Target, the molybdenum cofactor biosynthesis protein MoaD from Bacteroidota: MPTIKFTSNLKRFYPNLSPIHADCKTVKEAVDLIEQNYSGLKDYIVDENGSLRKHVNIFVGNQLIKDRKSLQDVLKDGDEVYVMQALSGG

Starting design, a 92-residue minibinder: HPSLEELIEIERLQFEISMFILDALQEMQELVDESGSKKIEEAFKAAARKMIKIHEEIFEDGNTPEELRKKGKEAGDVFKDFLDYVKAELNN

Predicted complex (target, then binder):
């Protein structure tokens, strides 16, 4: 199963944030599962159109995802999905 | 005992360095994709690991503005070293 991991700075808003292990087939499904587990966290990751925010990177393994608009990058068993986000005060 | 001004500077540096790291990773990945080179791809994996480590460090408690500026320079050096490697690899 893929594992979804987060930058530690997100724990400021979600103190119980921990890796998610789930059978998701695409990065989009991974983002939807993130929201199911942590209400409101999807808004830090994608905009109102469902596209990845400019100041968010998602790694699958050691590579950044290719599809920032539709998040259709394929996930395989054993993949690590790492959500990396810049915090902003403004 | 950080002042309000120091806390504001810390948050500004965290944001600026984090933005730099995110943008640098995106540019490095574009170079990997354009090159089609396994050597450049392996260099990217090493650079990305360093960038991720720096990104985590800047959000650890207790950083001073001076320490953050040093980490920002470190991230800049990682990016420069990768770009230098790509230039050398593409020229022979």

The site centred on the target's strand residues Asn57, Phe59, Tyr82 and Met84, bordered by loops carrying Thr7, His55, Asn62 to Lys66, and Ala86. The binder laid its first two helices across this surface. All structures here were computed, and each effect on binding comes from how a structure prediction model rated the interface, with nothing measured.

The first mutant was L22D. In helix 1, the binder's Leu22 lay against target His55, Asn57, Met84, Gln85 and Ala86, with its backbone hydrogen bonded to Asn57. The change was predicted to impair binding severely. No reliable bound structure emerged, so there were no new contacts to inspect. Probably a short, charged side chain could neither fill the space nor make up for the water it would have to shed.

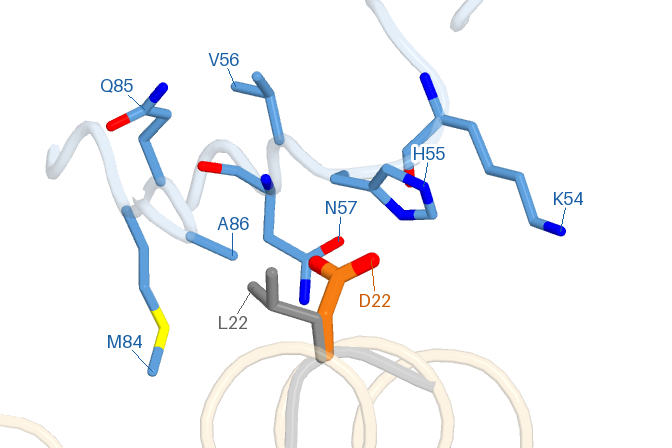
L22D overlaid on the earlier design's pose, with the old side chain gray, the new one orange, and target residues including His55, Asn57 and Met84 blue. Throughout, dashed lines are the polar contacts of just the one model drawn; the description keeps to bonds found in a majority of the models.

A48S altered a helix 2 alanine that rested on target Phe59. This was predicted to improve binding, and the mutant became the best design so far. Serine sat against the same ring, while the binder's Phe15 lost contact with target Leu87. A slightly larger side chain may have fitted more snugly, but the contacts don't explain the gain.

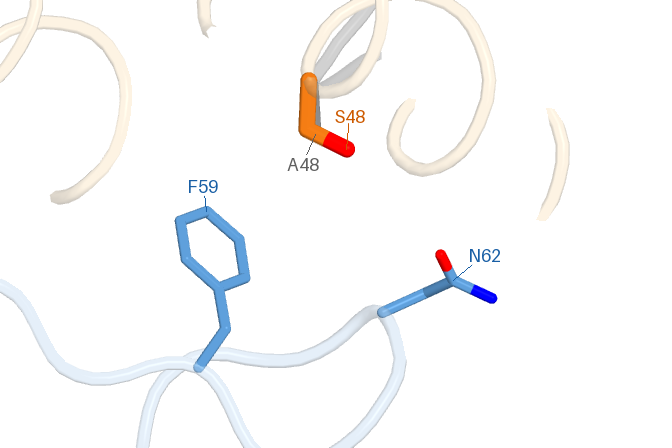
A48S beside target Phe59 and Asn62.

S18Y and Q29Y came together in helix 1. Ser18 had touched target Ala86, and Gln29 had leaned on target Leu64 and hydrogen bonded to its backbone. Predicted binding was greatly impaired, and the binder could not be placed with confidence. The bulky rings may have crowded the interface, or the glutamine's hydrogen bond may have been missed. Neither change was tested alone.

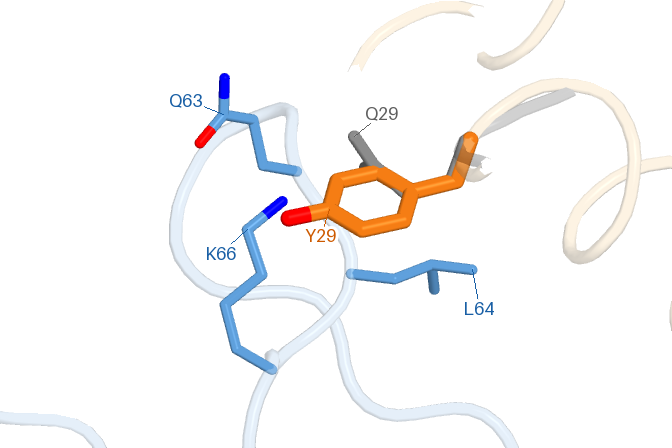
Q29Y superimposed on the earlier pose, with target Gln63, Leu64 and Lys66.

The next mutant combined E11D and L22K. Glu11 only grazed the target's terminal Gly89 and Gly90, whereas Leu22 sat among target His55, Asn57 and Met84. The pair was predicted to impair binding badly, leaving no trustworthy complex. A charge in the leucine's place seems the likelier cause, given L22D, although the change at position 11 could have contributed.

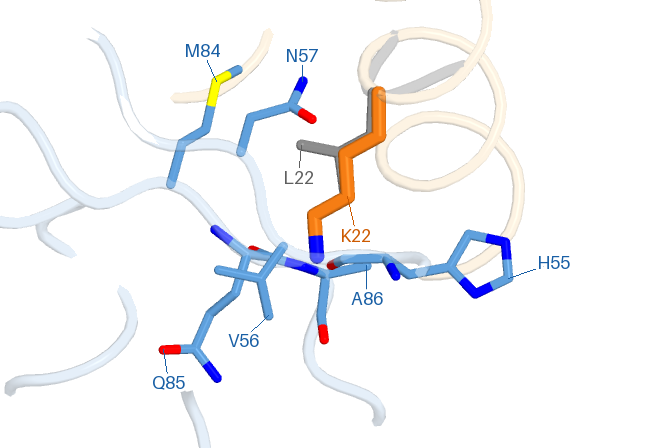
L22K laid over the earlier pose, near target His55, Asn57 and Met84.

H55F replaced the binder's own His55, in helix 2, which at this stage contacted target Met84 and hydrogen bonded to the backbone of Gln85. The model predicted improved binding, so Phe55 joined Ser48 in the best design so far. The new ring lay against target Thr7, Met84 and Ala86, while helix 1 gave up some contact with Gln85 and Ala86. Covering this largely nonpolar patch with a hydrophobic ring was apparently worth more than the hydrogen bond.

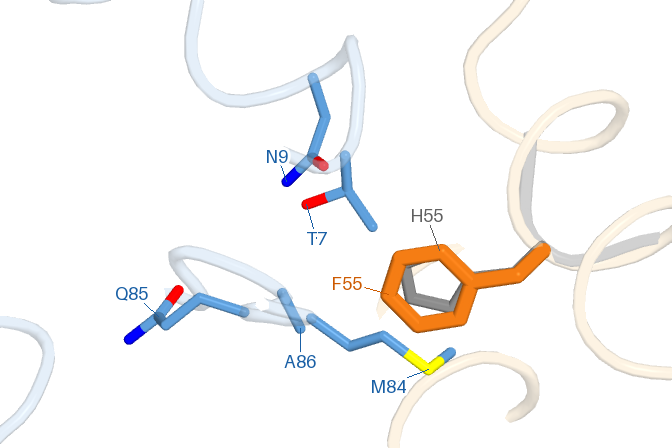
H55F with target Thr7, Met84, Gln85 and Ala86.

D33F was paired with R49L. Asp33 in helix 1 formed a salt bridge with target Lys66, and Arg49 in helix 2 scarcely reached target Asn62. Together they were predicted to impair binding, and neither was kept. Phe33 rested against the lysine, and Leu49 remained at the fringe. Losing the charge pair is a plausible cause, though its effect can't be separated from that of R49L.

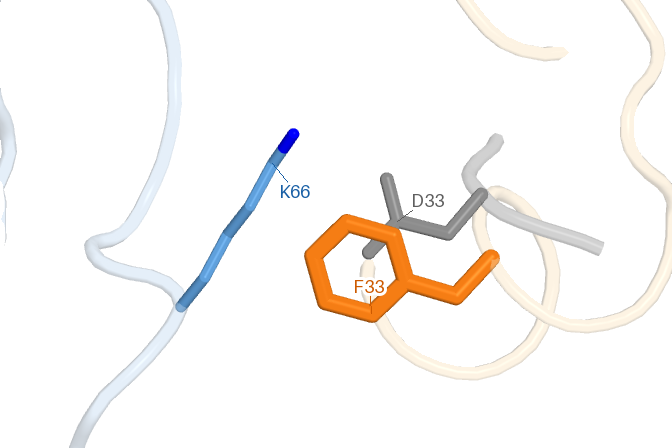
D33F next to target Lys66.

S48L returned to the binder's serine facing target Phe59. Leucine was predicted to impair binding, so serine stayed. The larger side chain reached both Phe59 and Asn62 of the target, and the binder's Gln26 gained contact with target Leu64, but Ile52, a helical turn from position 48, came away from target Phe59 and Met84. The extra bulk probably propped helix 2 off the strands.

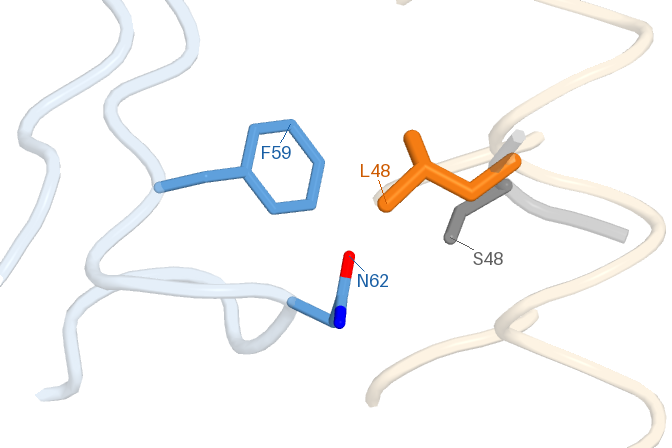
S48L alongside target Phe59 and Asn62.

L22A and Q26R changed successive turns of helix 1. Leu22 now contacted target His55, Asn57 and Met84, while Gln26 hydrogen bonded to target Asn57 and the backbone of Lys54. The prediction was for sharply impaired binding, with no dependable docked arrangement. Alanine would be expected to leave a hollow, and arginine may be too long to reproduce the glutamine's bonds. Either could account for the result.

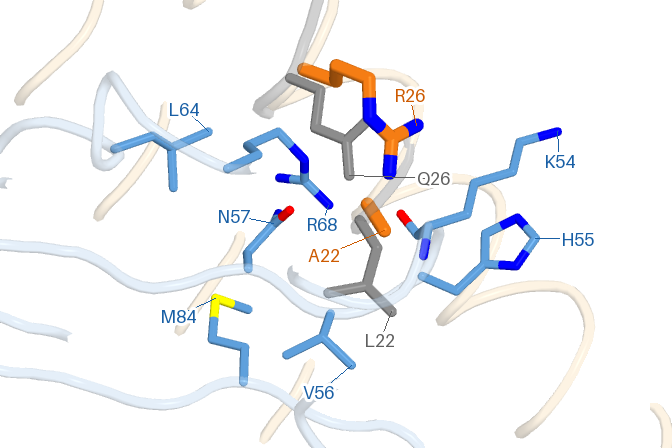
L22A and Q26R mapped onto the earlier pose, with target residues including Lys54, Asn57, Arg68 and Met84.

L22R changed only the leucine lying against target His55, Asn57 and Met84. It was predicted to impair binding heavily, and again the binder's position was uncertain. Arginine has a hydrocarbon stem, but its large charged tip presumably suited this closely packed spot poorly. Single changes to either charge had now fared badly here.

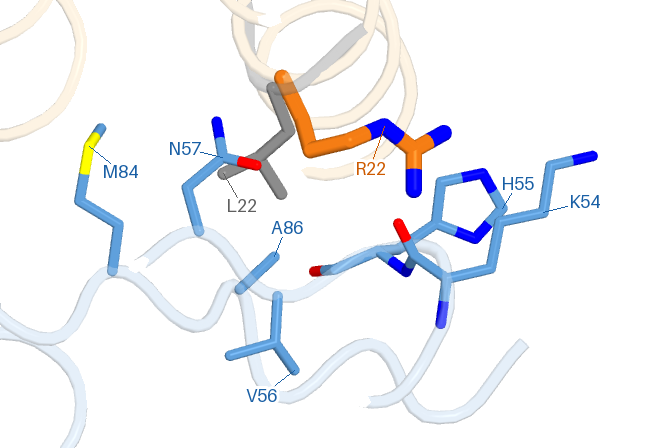
L22R overlaid on the earlier pose, among target His55, Asn57, Met84 and Ala86.

L22T put a small, uncharged residue in place of the same leucine, facing the same target residues. Binding was predicted to be strongly impaired. Thr22 still touched target His55 and kept the backbone hydrogen bond to Asn57, but no longer packed against Asn57 or Met84. The binder's Phe44 and Ser48 also parted from target Phe59. This suggests that position 22 needed leucine's nonpolar reach as well as its neutrality.

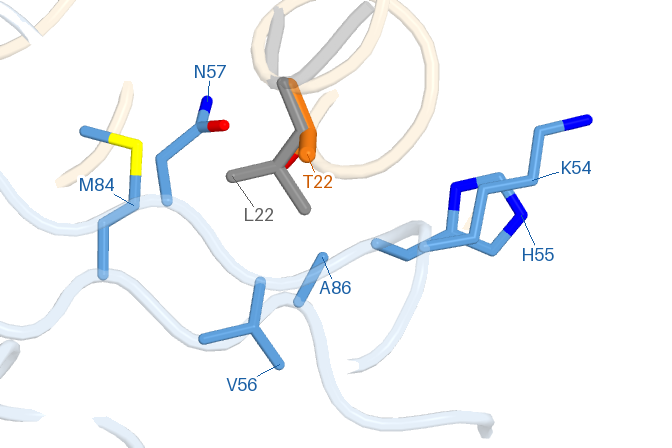
L22T with target His55, Asn57 and Met84.

F55E and E56D altered neighbours in helix 2. Phe55 covered target Thr7, Met84 and Ala86, and Glu56 hydrogen bonded to target Tyr82 and to both the side chain and backbone of Ser8. This mutant was predicted to impair binding drastically and gave no credible bound model. It likely put a charge on a nonpolar patch while pulling the adjacent carboxylate back from its partners, though each change's share is unknown.

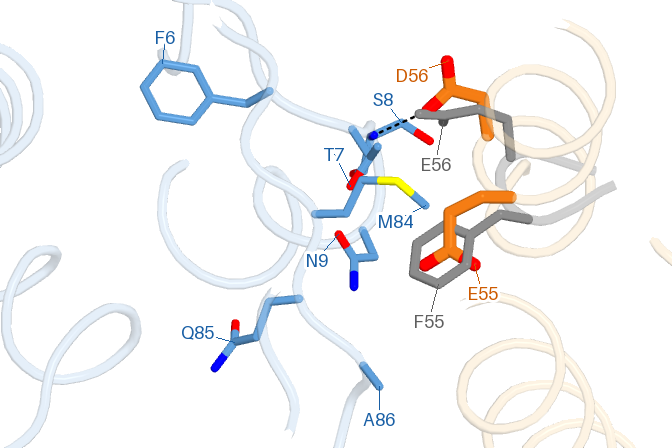
F55E and E56D with target Thr7, Ser8, Met84 and Ala86.

E41K and K45A lay near the start of helix 2, where Glu41 hydrogen bonded to target Gln63 and Lys45 leaned on target Asn62. The combination was predicted to improve binding, and both changes entered the best design so far. Lys41 rested against Gln63 without the hydrogen bond, and Ala45 still met Asn62. Target Gln63 also gained a hydrogen bond from the binder's Gln29 and contact with its Phe44. The loop may have settled more closely against both helices, but the credit belongs to the pair.

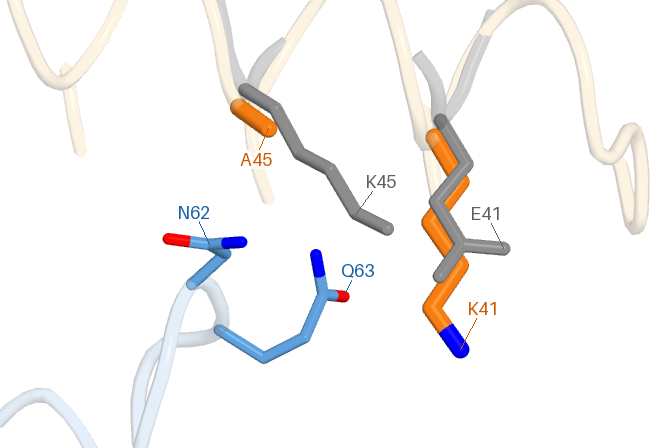
E41K and K45A beside target Asn62 and Gln63.

Next came Q26V with F44H. The binder's Gln26 bonded to target Asn57 and the Lys54 backbone, and its Phe44 lay against target Phe59 and Gln63. These changes were predicted to impair binding substantially. Val26 touched only target Leu64, His44 just brushed Asn62, and binder residues 41, 45 and 48 lost their contacts. A new salt bridge from Glu11 to target Arg12 and contact between Leu22 and target Ala86 apparently could not offset the missing hydrogen bonds and looser helix 2.

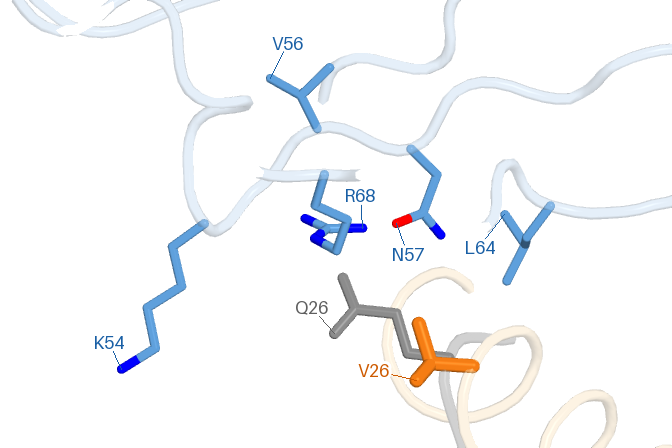
Q26V near target Lys54, Asn57 and Leu64.

L22F and E56S involved both helices. Leu22 sat against target His55, Asn57 and Met84, while Glu56 touched target Thr7 and bonded to Ser8 and Tyr82. Severely impaired binding was predicted. Phe22 contacted target His55, Val56, Met84 and Ala86 but lost Asn57, and Ser56 hardly reached Ser8. The binder's Gln26 and Gln29 also lost their bonds to target Lys54 and Gln63, respectively. The ring may have displaced helix 1, and serine looked too short to replace glutamate, so neither change can take all the blame.

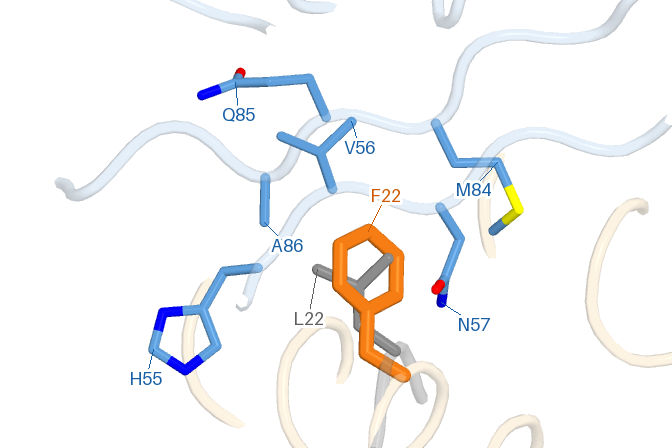
L22F among target His55, Val56, Met84 and Ala86.

F55I swapped the binder's ring over target Thr7, Met84 and Ala86 for a branched aliphatic side chain. This was predicted to impair binding greatly. Ile55 kept Thr7 and Met84 but missed Ala86, which the binder's Ser18 and Leu22 touched instead, and Glu56 lost its contact with target Thr7. Hydrophobicity alone seemed insufficient without the ring's length and flat face.

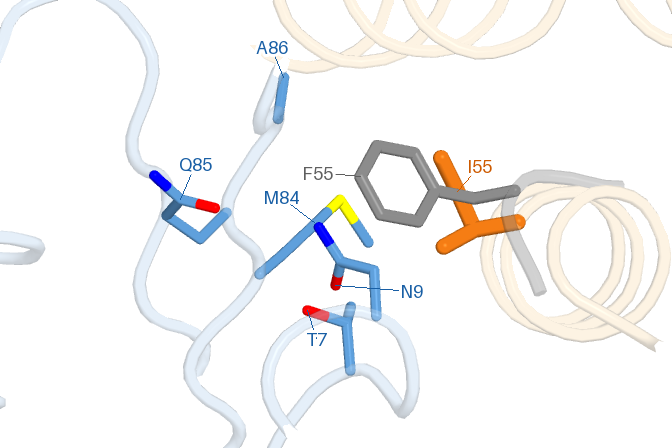
F55I with target Thr7, Met84 and Ala86.

F55M offered that same patch a long, flexible side chain in place of the ring. Here too the model predicted a large impairment of binding. Met55 held on to target Met84 alone, although the binder's Leu22 picked up target Ala86. Taken with histidine and isoleucine, this suggests that the position called for a side chain both broad and nonpolar.

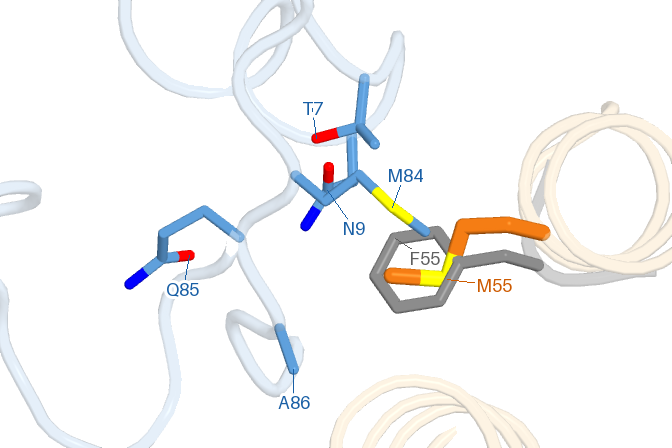
F55M with target Thr7, Met84 and Ala86.

The best design overall carried E41K, K45A, A48S and H55F, and was predicted to bind far better than the start, with a confidently modelled interface. Its sequence was: HPSLEELIEIERLQFEISMFILDALQEMQELVDESGSKKIKEAFAAASRKMIKIFEEIFEDGNTPEELRKKGKEAGDVFKDFLDYVKAELNN

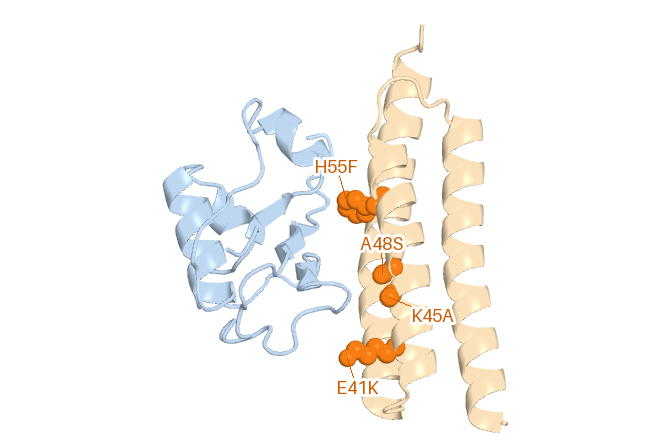
The whole final complex, with the target pale blue, the binder pale orange, and side chains that differ from the start as orange spheres.

For a binder against this target, the predictions favor a closely fitted hydrophobic centre around target Met84 and Phe59. The clearest preferences are leucine at binder position 22 and phenylalanine at 55, with Leu25, Phe44 and Ile52 completing the modelled packing. Position 48 is best kept small, with serine ahead of alanine and leucine, and Lys41 with Ala45 is favored as a pair beside target Asn62 and Gln63.

Around that centre, the predictions favor polar side chains that reach their partners: Gln26 for target Lys54 and Asn57, Gln29 for target Gln63 and Leu64, Asp33 for target Lys66, and Glu56 for target Ser8 and Tyr82. That evidence is less direct, since each was changed only alongside another residue. The things to avoid are charge or a shorter side chain at 22, bulk at 48, and trading the ring at 55 for an aliphatic side chain, however conservative the swap looks.